Q: What is the target?

A: Chorismate mutase from Mixta mediterraneensis, possibly just one domain of it.

Q: Here is the target sequence: MSIKQHFFSRGRLGVALSFSLLMPIVAQAQQSVSGLINERLTLMRDVAAWKAVHHSSVENLQQEERVLNSTLDEAASLGLEPNSVRAFVQAQMDVAKAIQYRYRAEWLSQPENMTQQQPLDAIRKQIAALSSNILRQLADDLRRDPTVGGKACTSIKNISLKYLTEADKELICKALAQVRLKAE

And the starting design, a 70-residue minibinder: MTEEEEEKFYDIIYKLVFLEEAMEVLGPRGNSPEIQKLFAKYLRQLHEEFPGATDEEIDETYDRALENLD

A model of the two together, with the target as the first chain:
Amino acid sequence: MSIKQHFFSRGRLGVALSFSLLMPIVAQAQQSVSGLINERLTLMRDVAAWKAVHHSSVENLQQEERVLNSTLDEAASLGLEPNSVRAFVQAQMDVAKAIQYRYRAEWLSQPENMTQQQPLDAIRKQIAALSSNILRQLADDLRRDPTVGGKACTSIKNISLKYLTEADKELICKALAQVRLKAE
Amino acid sequence: MTEEEEEKFYDIIYKLVFLEEAMEVLGPRGNSPEIQKLFAKYLRQLHEEFPGATDEEIDETYDRALENLD
Repeated sequence: MSIKQHFFSRGRLGVALSFSLLMPIVAQAQQSVSGLINERLTLMRDVAAWKAVHHSSVENLQQEERVLNSTLDEAASLGLEPNSVRAFVQAQMDVAKAIQYRYRAEWLSQPENMTQQQPLDAIRKQIAALSSNILRQLADDLRRDPTVGGKACTSIKNISLKYLTEADKELICKALAQVRLKAE
Repeated sequence: MTEEEEEKFYDIIYKLVFLEEAMEVLGPRGNSPEIQKLFAKYLRQLHEEFPGATDEEIDETYDRALENLD
């Protein structure tokens, strides 16, 4: 088996070229859903660095399922309809993984760019607080305007972070637009 | 191969295995030009520096790297 056949036969490797335009970005204030998402995604560099130093995989499906379930329980307690929130929570987790893999890929050839800045407990505490505040802010926004999920899409698309792509923002935006309050 | 050559061989294959996992987990949305470019770079490096590597050597090293991905 040739080396090319070996790597391609063990995995499905697609080659797609996409053209993306870099847009000028004005980040929203921390008090908005998009600002809170921005802050949470900013921490993904620190998560990736911690995982790299501690030889932990980026993907952990068991842990991700536990986080998803606890997040949906919190969403329900805040008055959000859990089935409508699932895609939004999953999109945020999928985008967080993508940013982490892109950092880890950079550090394969440029390990000097990797700096451990925070202990894991501090990172986890910040992520937990941001995740809770995202749900709280979204529930409050929806009580004022049930169409806010679709309107927040412009703010999501204005986020500018290293290794956050337009496709990532679109994934979050589509999922955010689905979120609803519980029916009475 | 010398110990130094074996380490280099493993290192290149580990990078390829990691990048392959990244592309697999992320799917078409995550196949960024940067990751694809790095994969192509390390694949070229493997062929250039180890042109005589047998399929058995590559398979063995691939499996070892896959076990160590964490």

Where is the site?

A: On a mainly helical surface that includes target residues A98, Y101, R102, R104, A105, L108 and D168, with E59 and Y163 in nearby loops. All structures and binding outcomes here are computed, not measured. Each round compares one replacement in the binder with the reference, the best design so far.

Q: What does F18L do? In the binder's first helix, F18 packs against target Y101, R104 and L108.

A: Predicted affinity decreases. Leucine keeps R104 and L108 but loses Y101, and the pose shifts. New contacts elsewhere, including a hydrogen bond from binder E21 to target S57, apparently cannot make up for the aromatic ring.

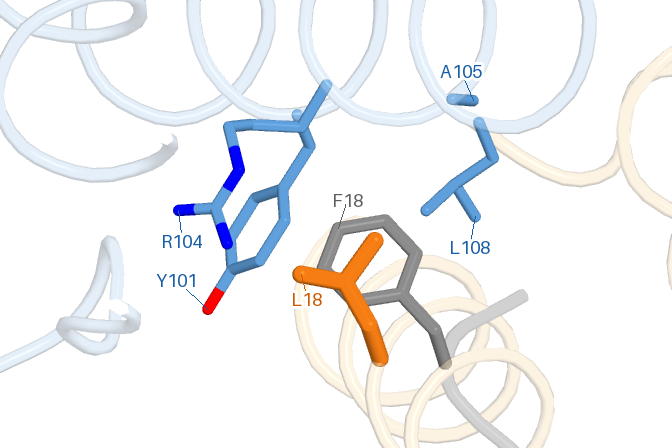
F18L beside target Y101, R104, A105 and L108, with the old side chain gray, the new one orange and target residues blue. Each close-up shows one of several predicted models, with close polar atoms joined by dashes; the text goes by what most predictions agree on, which may be fewer bonds.

Q: And N31A, at a loop position with no steady target contact?

A: It is predicted to be neutral. Alanine makes no lasting contact either, so the amide seems dispensable.

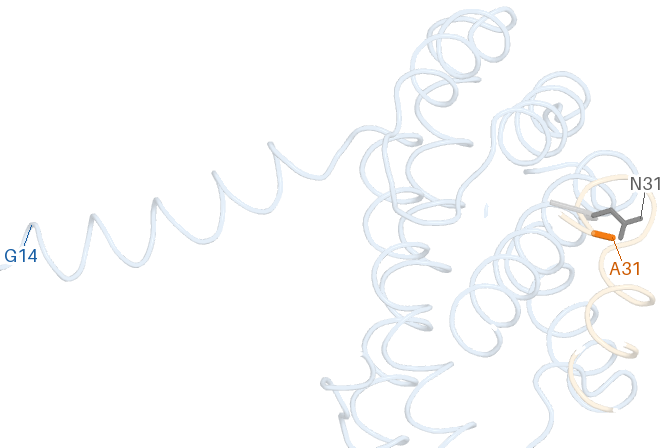
N31A, shown with target G14.

Q: F39, in the second helix, also lacks a steady contact. How does F39L fare?

A: It comes out behind in the prediction. Leucine engages nothing consistently, though binder R29 gains packing against target D168. The contacts don't explain the decline.

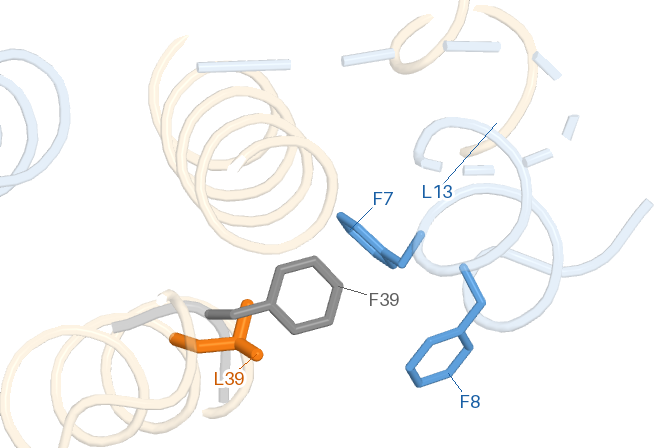
F39L, shown with target F7, F8 and L13.

Q: What about K15L? This first-helix lysine rests on target L108.

A: Predicted affinity decreases sharply, and no reliable binding arrangement emerges. Lysine may suit the spot because its flexible chain can pack while its charged tip stays in water.

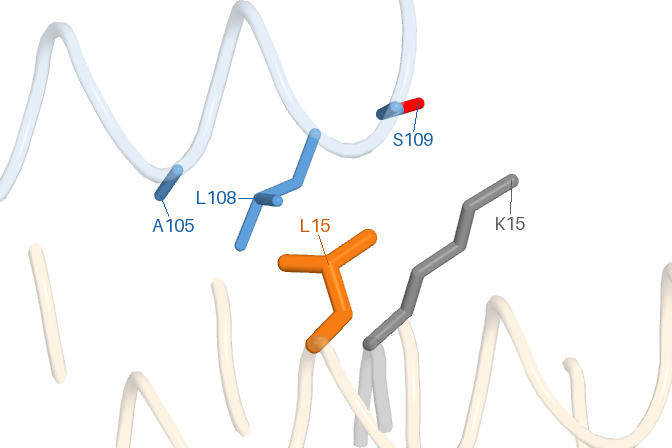
K15L near target A105, L108 and S109.

Q: Binder R29, in the loop, forms a salt bridge with target D168, touches A167 and L171, and lies near the like-charged R102. What happens with R29L?

A: Predicted affinity holds steady. Leucine packs against target D94, V95, A167 and L171, its backbone hydrogen-bonds to R102, and binder E34 meets target Y163. Extra packing and relief from charge repulsion plausibly offset the lost salt bridge.

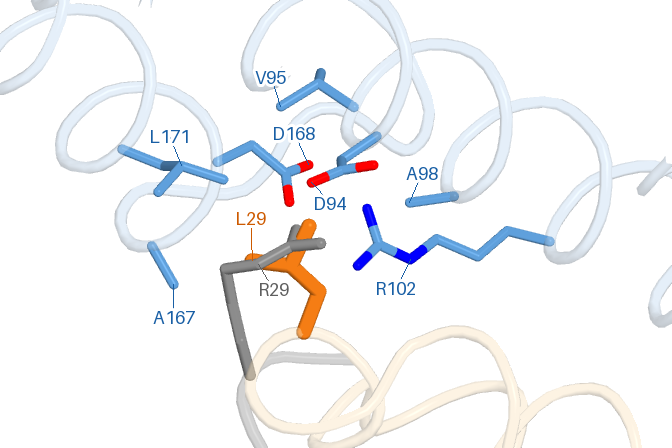
R29L among target D94, V95, A98, R102, A167, D168 and L171.

Q: And L43S, at a second-helix position with no persistent target contact?

A: The prediction is essentially unchanged. Serine also stays out of the interface, which probably explains the tolerance.

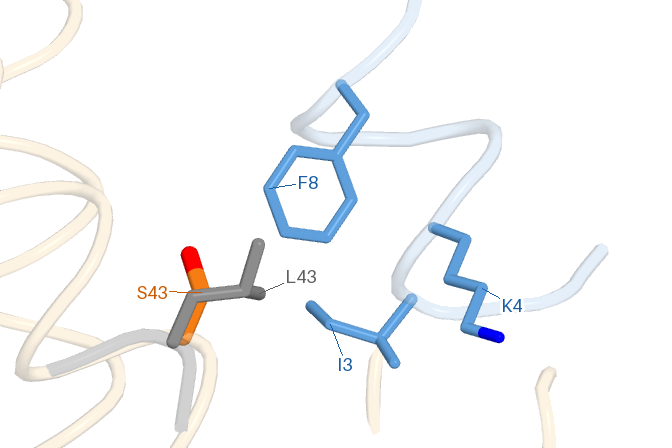
L43S, shown with target I3, K4 and F8.

Q: L26, in the first helix, lies against target A98 and Y101. What does L26G do?

A: It is predicted to be strongly deleterious, leaving the binder's placement uncertain. Glycine removes the hydrophobic side chain and tends to loosen helices; either could contribute.

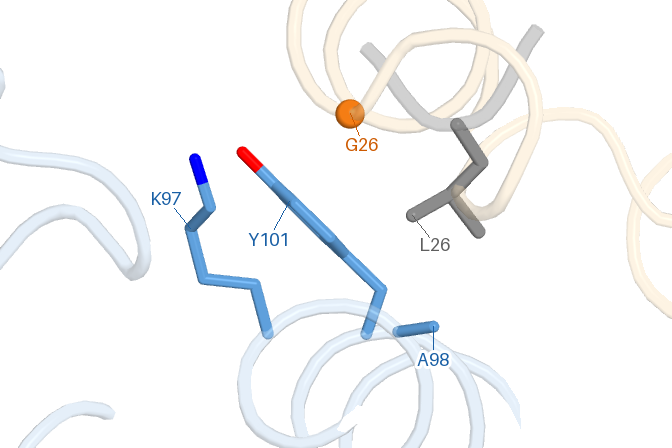
L26G near target K97, A98 and Y101.

Q: How about H47L? This second-helix histidine has no regular partner on the target.

A: The variant comes out level in the prediction. Leucine finds no partner either, so its hydrophobicity likely goes unused.

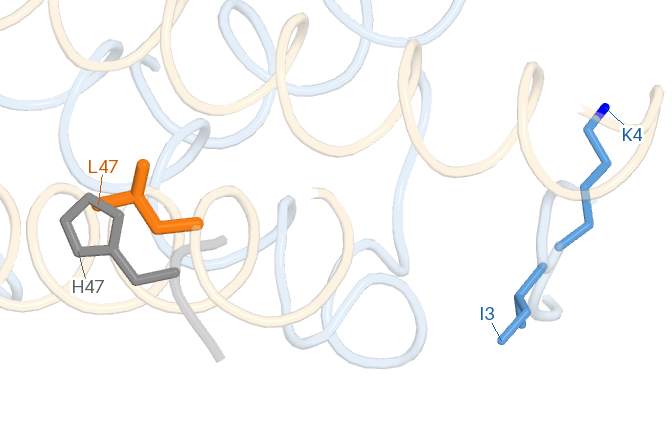
H47L, shown with target I3 and K4.

Q: V25, in the first helix, touches target E59 and Y101. What comes of V25Y?

A: It is predicted to be neutral, so the starting design remains the reference. Tyrosine keeps both contacts, adds target K97 and A98, and hydrogen-bonds to D94. However, the pose shifts, and while other binder residues gain contacts, L38 leaves target A105. Gains and losses may cancel.

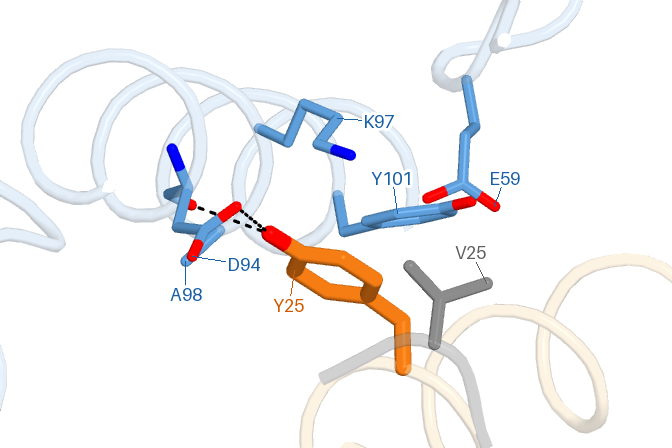
V25Y among target E59, D94, K97, A98 and Y101.

Q: And D70Q? The binder's C-terminal aspartate only grazes target H55, S56 and S57.

A: Predicted affinity increases, and this becomes the reference. The pose shifts, yet glutamine has no steady target contact. Removing a negative charge might help, but the contacts offer no clear explanation.

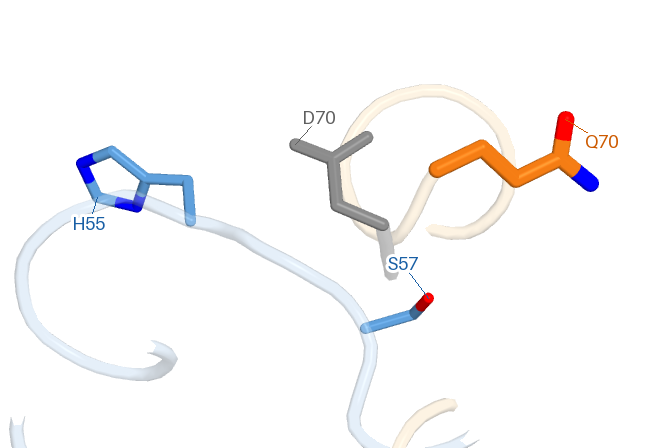
D70Q near target H55 and S57.

Q: With D70Q in place, binder R29 still pairs with target D168. What does R29I do?

A: It makes a poorer predicted binder. Isoleucine touches target D94 and L171, but the salt bridge goes, as does a hydrogen bond from the binder's G30 backbone to target R102. Its branching near the backbone may suit this loop less than leucine's shape, though the two face different references.

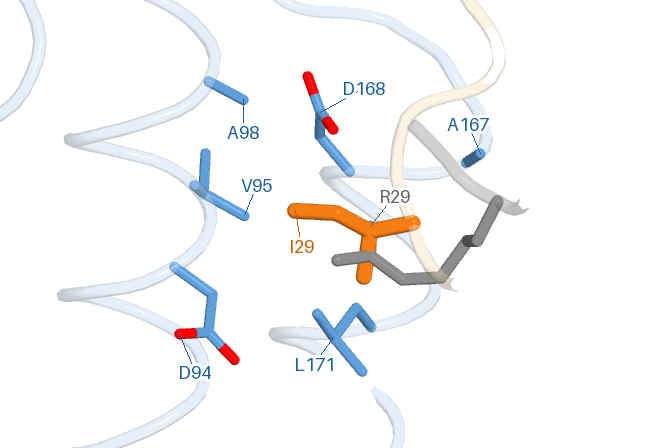
R29I among target D94, V95, A98, A167, D168 and L171.

Q: What about L19I? This first-helix leucine covers target A105 and L108.

A: It falls far behind in the prediction, with no dependable pose. Both side chains are hydrophobic and equal in size, so shape or isoleucine's weaker helix preference is the likely cause.

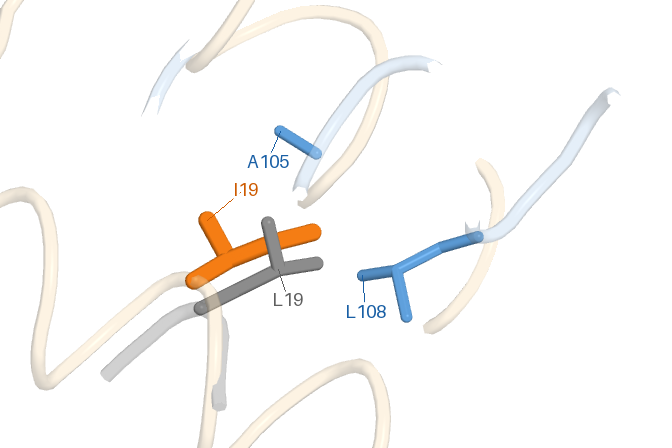
L19I beside target A105 and L108.

Q: How does V25Q fare, given valine's packing against target E59 and Y101?

A: Predicted affinity decreases greatly. The pose shifts, and glutamine retains only Y101. Since tyrosine is tolerated, the position seems to need a broad nonpolar surface, which glutamine lacks.

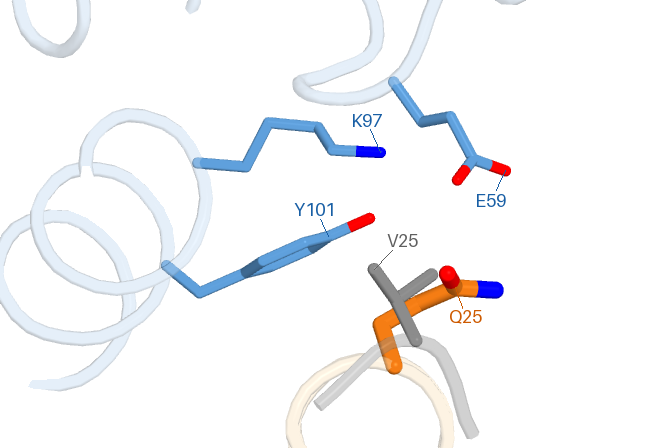
V25Q near target E59, K97 and Y101.

Q: A22, in the first helix, sits against target Y101. What follows from A22E?

A: A much poorer predicted binder, with no convincing pose. Alanine probably lets the helix approach Y101 closely, whereas glutamate would force bulk and charge into a tight space.

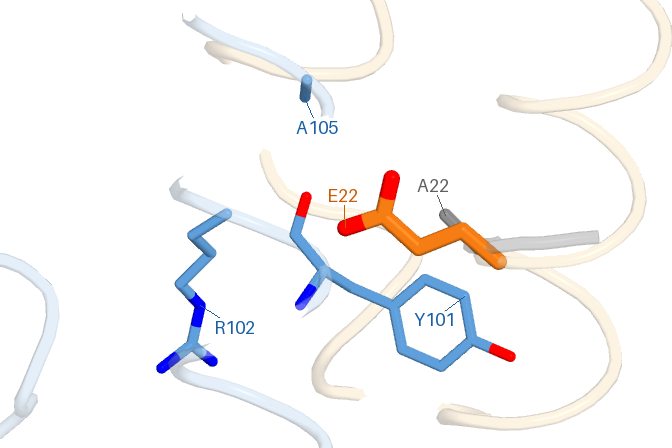
A22E laid onto the reference's pose, with target Y101, R102 and A105.

Q: And L26V, where leucine contacts target A98 and Y101?

A: It is predicted to be deleterious. Valine reaches the same residues but, being shorter, presumably fills the space less well. That fits the larger predicted loss with glycine.

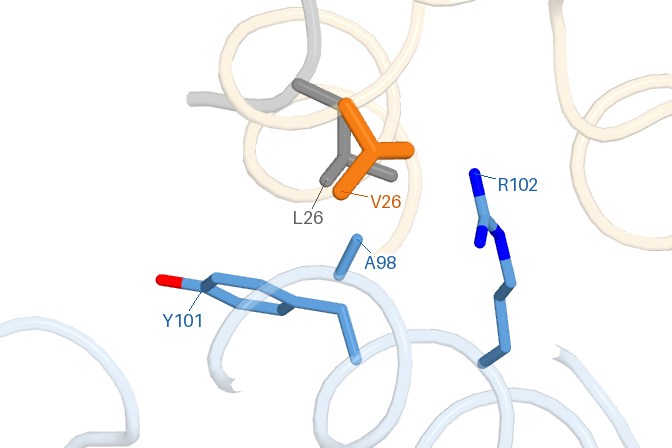
L26V beside target A98, Y101 and R102.

Q: What does F18Q do to the ring's packing on target Y101, R104 and L108?

A: Predicted affinity decreases, and only the L108 contact survives. Like leucine, glutamine loses Y101, suggesting that a large, flat ring best spans this patch.

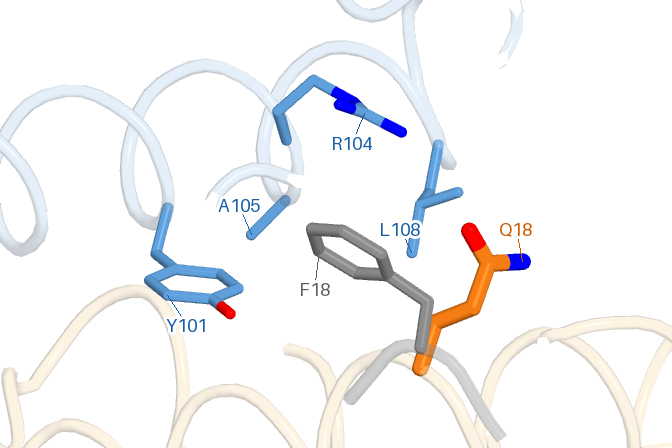
F18Q beside target Y101, R104, A105 and L108.

Q: E34, in the second helix, has no steady target contact. What about E34M?

A: It comes out ahead in the prediction and becomes the reference. Methionine packs against target R102, E106 and Y163, while binder Y42 gains hydrogen bonds to the target backbone at L108 and S109. A flexible, uncharged chain probably settles onto the nonpolar parts of these side chains, where glutamate could be repelled by E106.

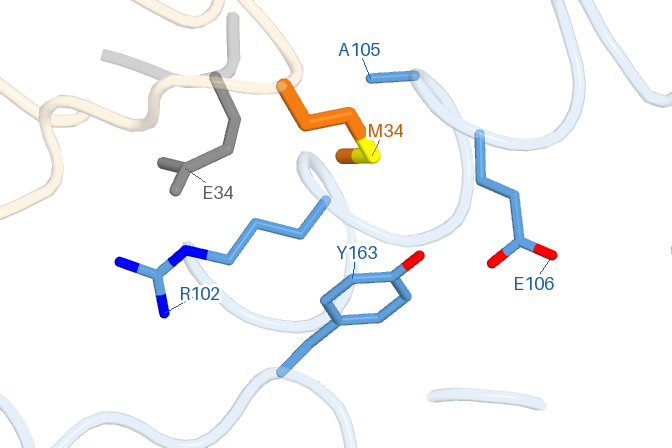
E34M among target R102, A105, E106 and Y163.

Q: Which design is best overall?

A: The one carrying E34M/D70Q, a far better predicted binder than the start, with a confidently modelled interface.

Its sequence is: MTEEEEEKFYDIIYKLVFLEEAMEVLGPRGNSPMIQKLFAKYLRQLHEEFPGATDEEIDETYDRALENLQ

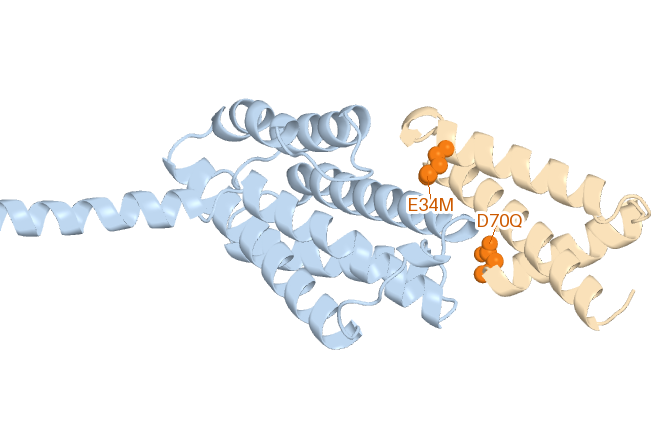
The final complex, target pale blue and binder pale orange, with side chains that differ from the start as orange spheres.

Q: So what does this target want from a binder?

A: The predictions favor a closely fitted, largely hydrophobic helix face over the target's A98, Y101, A105 and L108. On the binder, that means lysine at 15, an aromatic ring at 18, leucines at 19 and 26, a small residue at 22, and valine or tyrosine at 25. Binder E21 adds a hydrogen bond to target Y101, and R29 a salt bridge to target D168, though leucine can substitute at 29 in the starting design.

In the second helix, they favor methionine at 34, with I35 and L38 on target A105 and Y42 bonding to the target backbone. Glutamine is preferred to aspartate at 70, while 31, 43 and 47 tolerate the replacements tried.

They argue against leucine at 15 or 39, isoleucine at 19 or 29, smaller side chains at 18 or 26, glutamate at 22 and glutamine at 25. Hydrophobicity alone is not enough here, as the modelled interface also depends on each side chain's shape.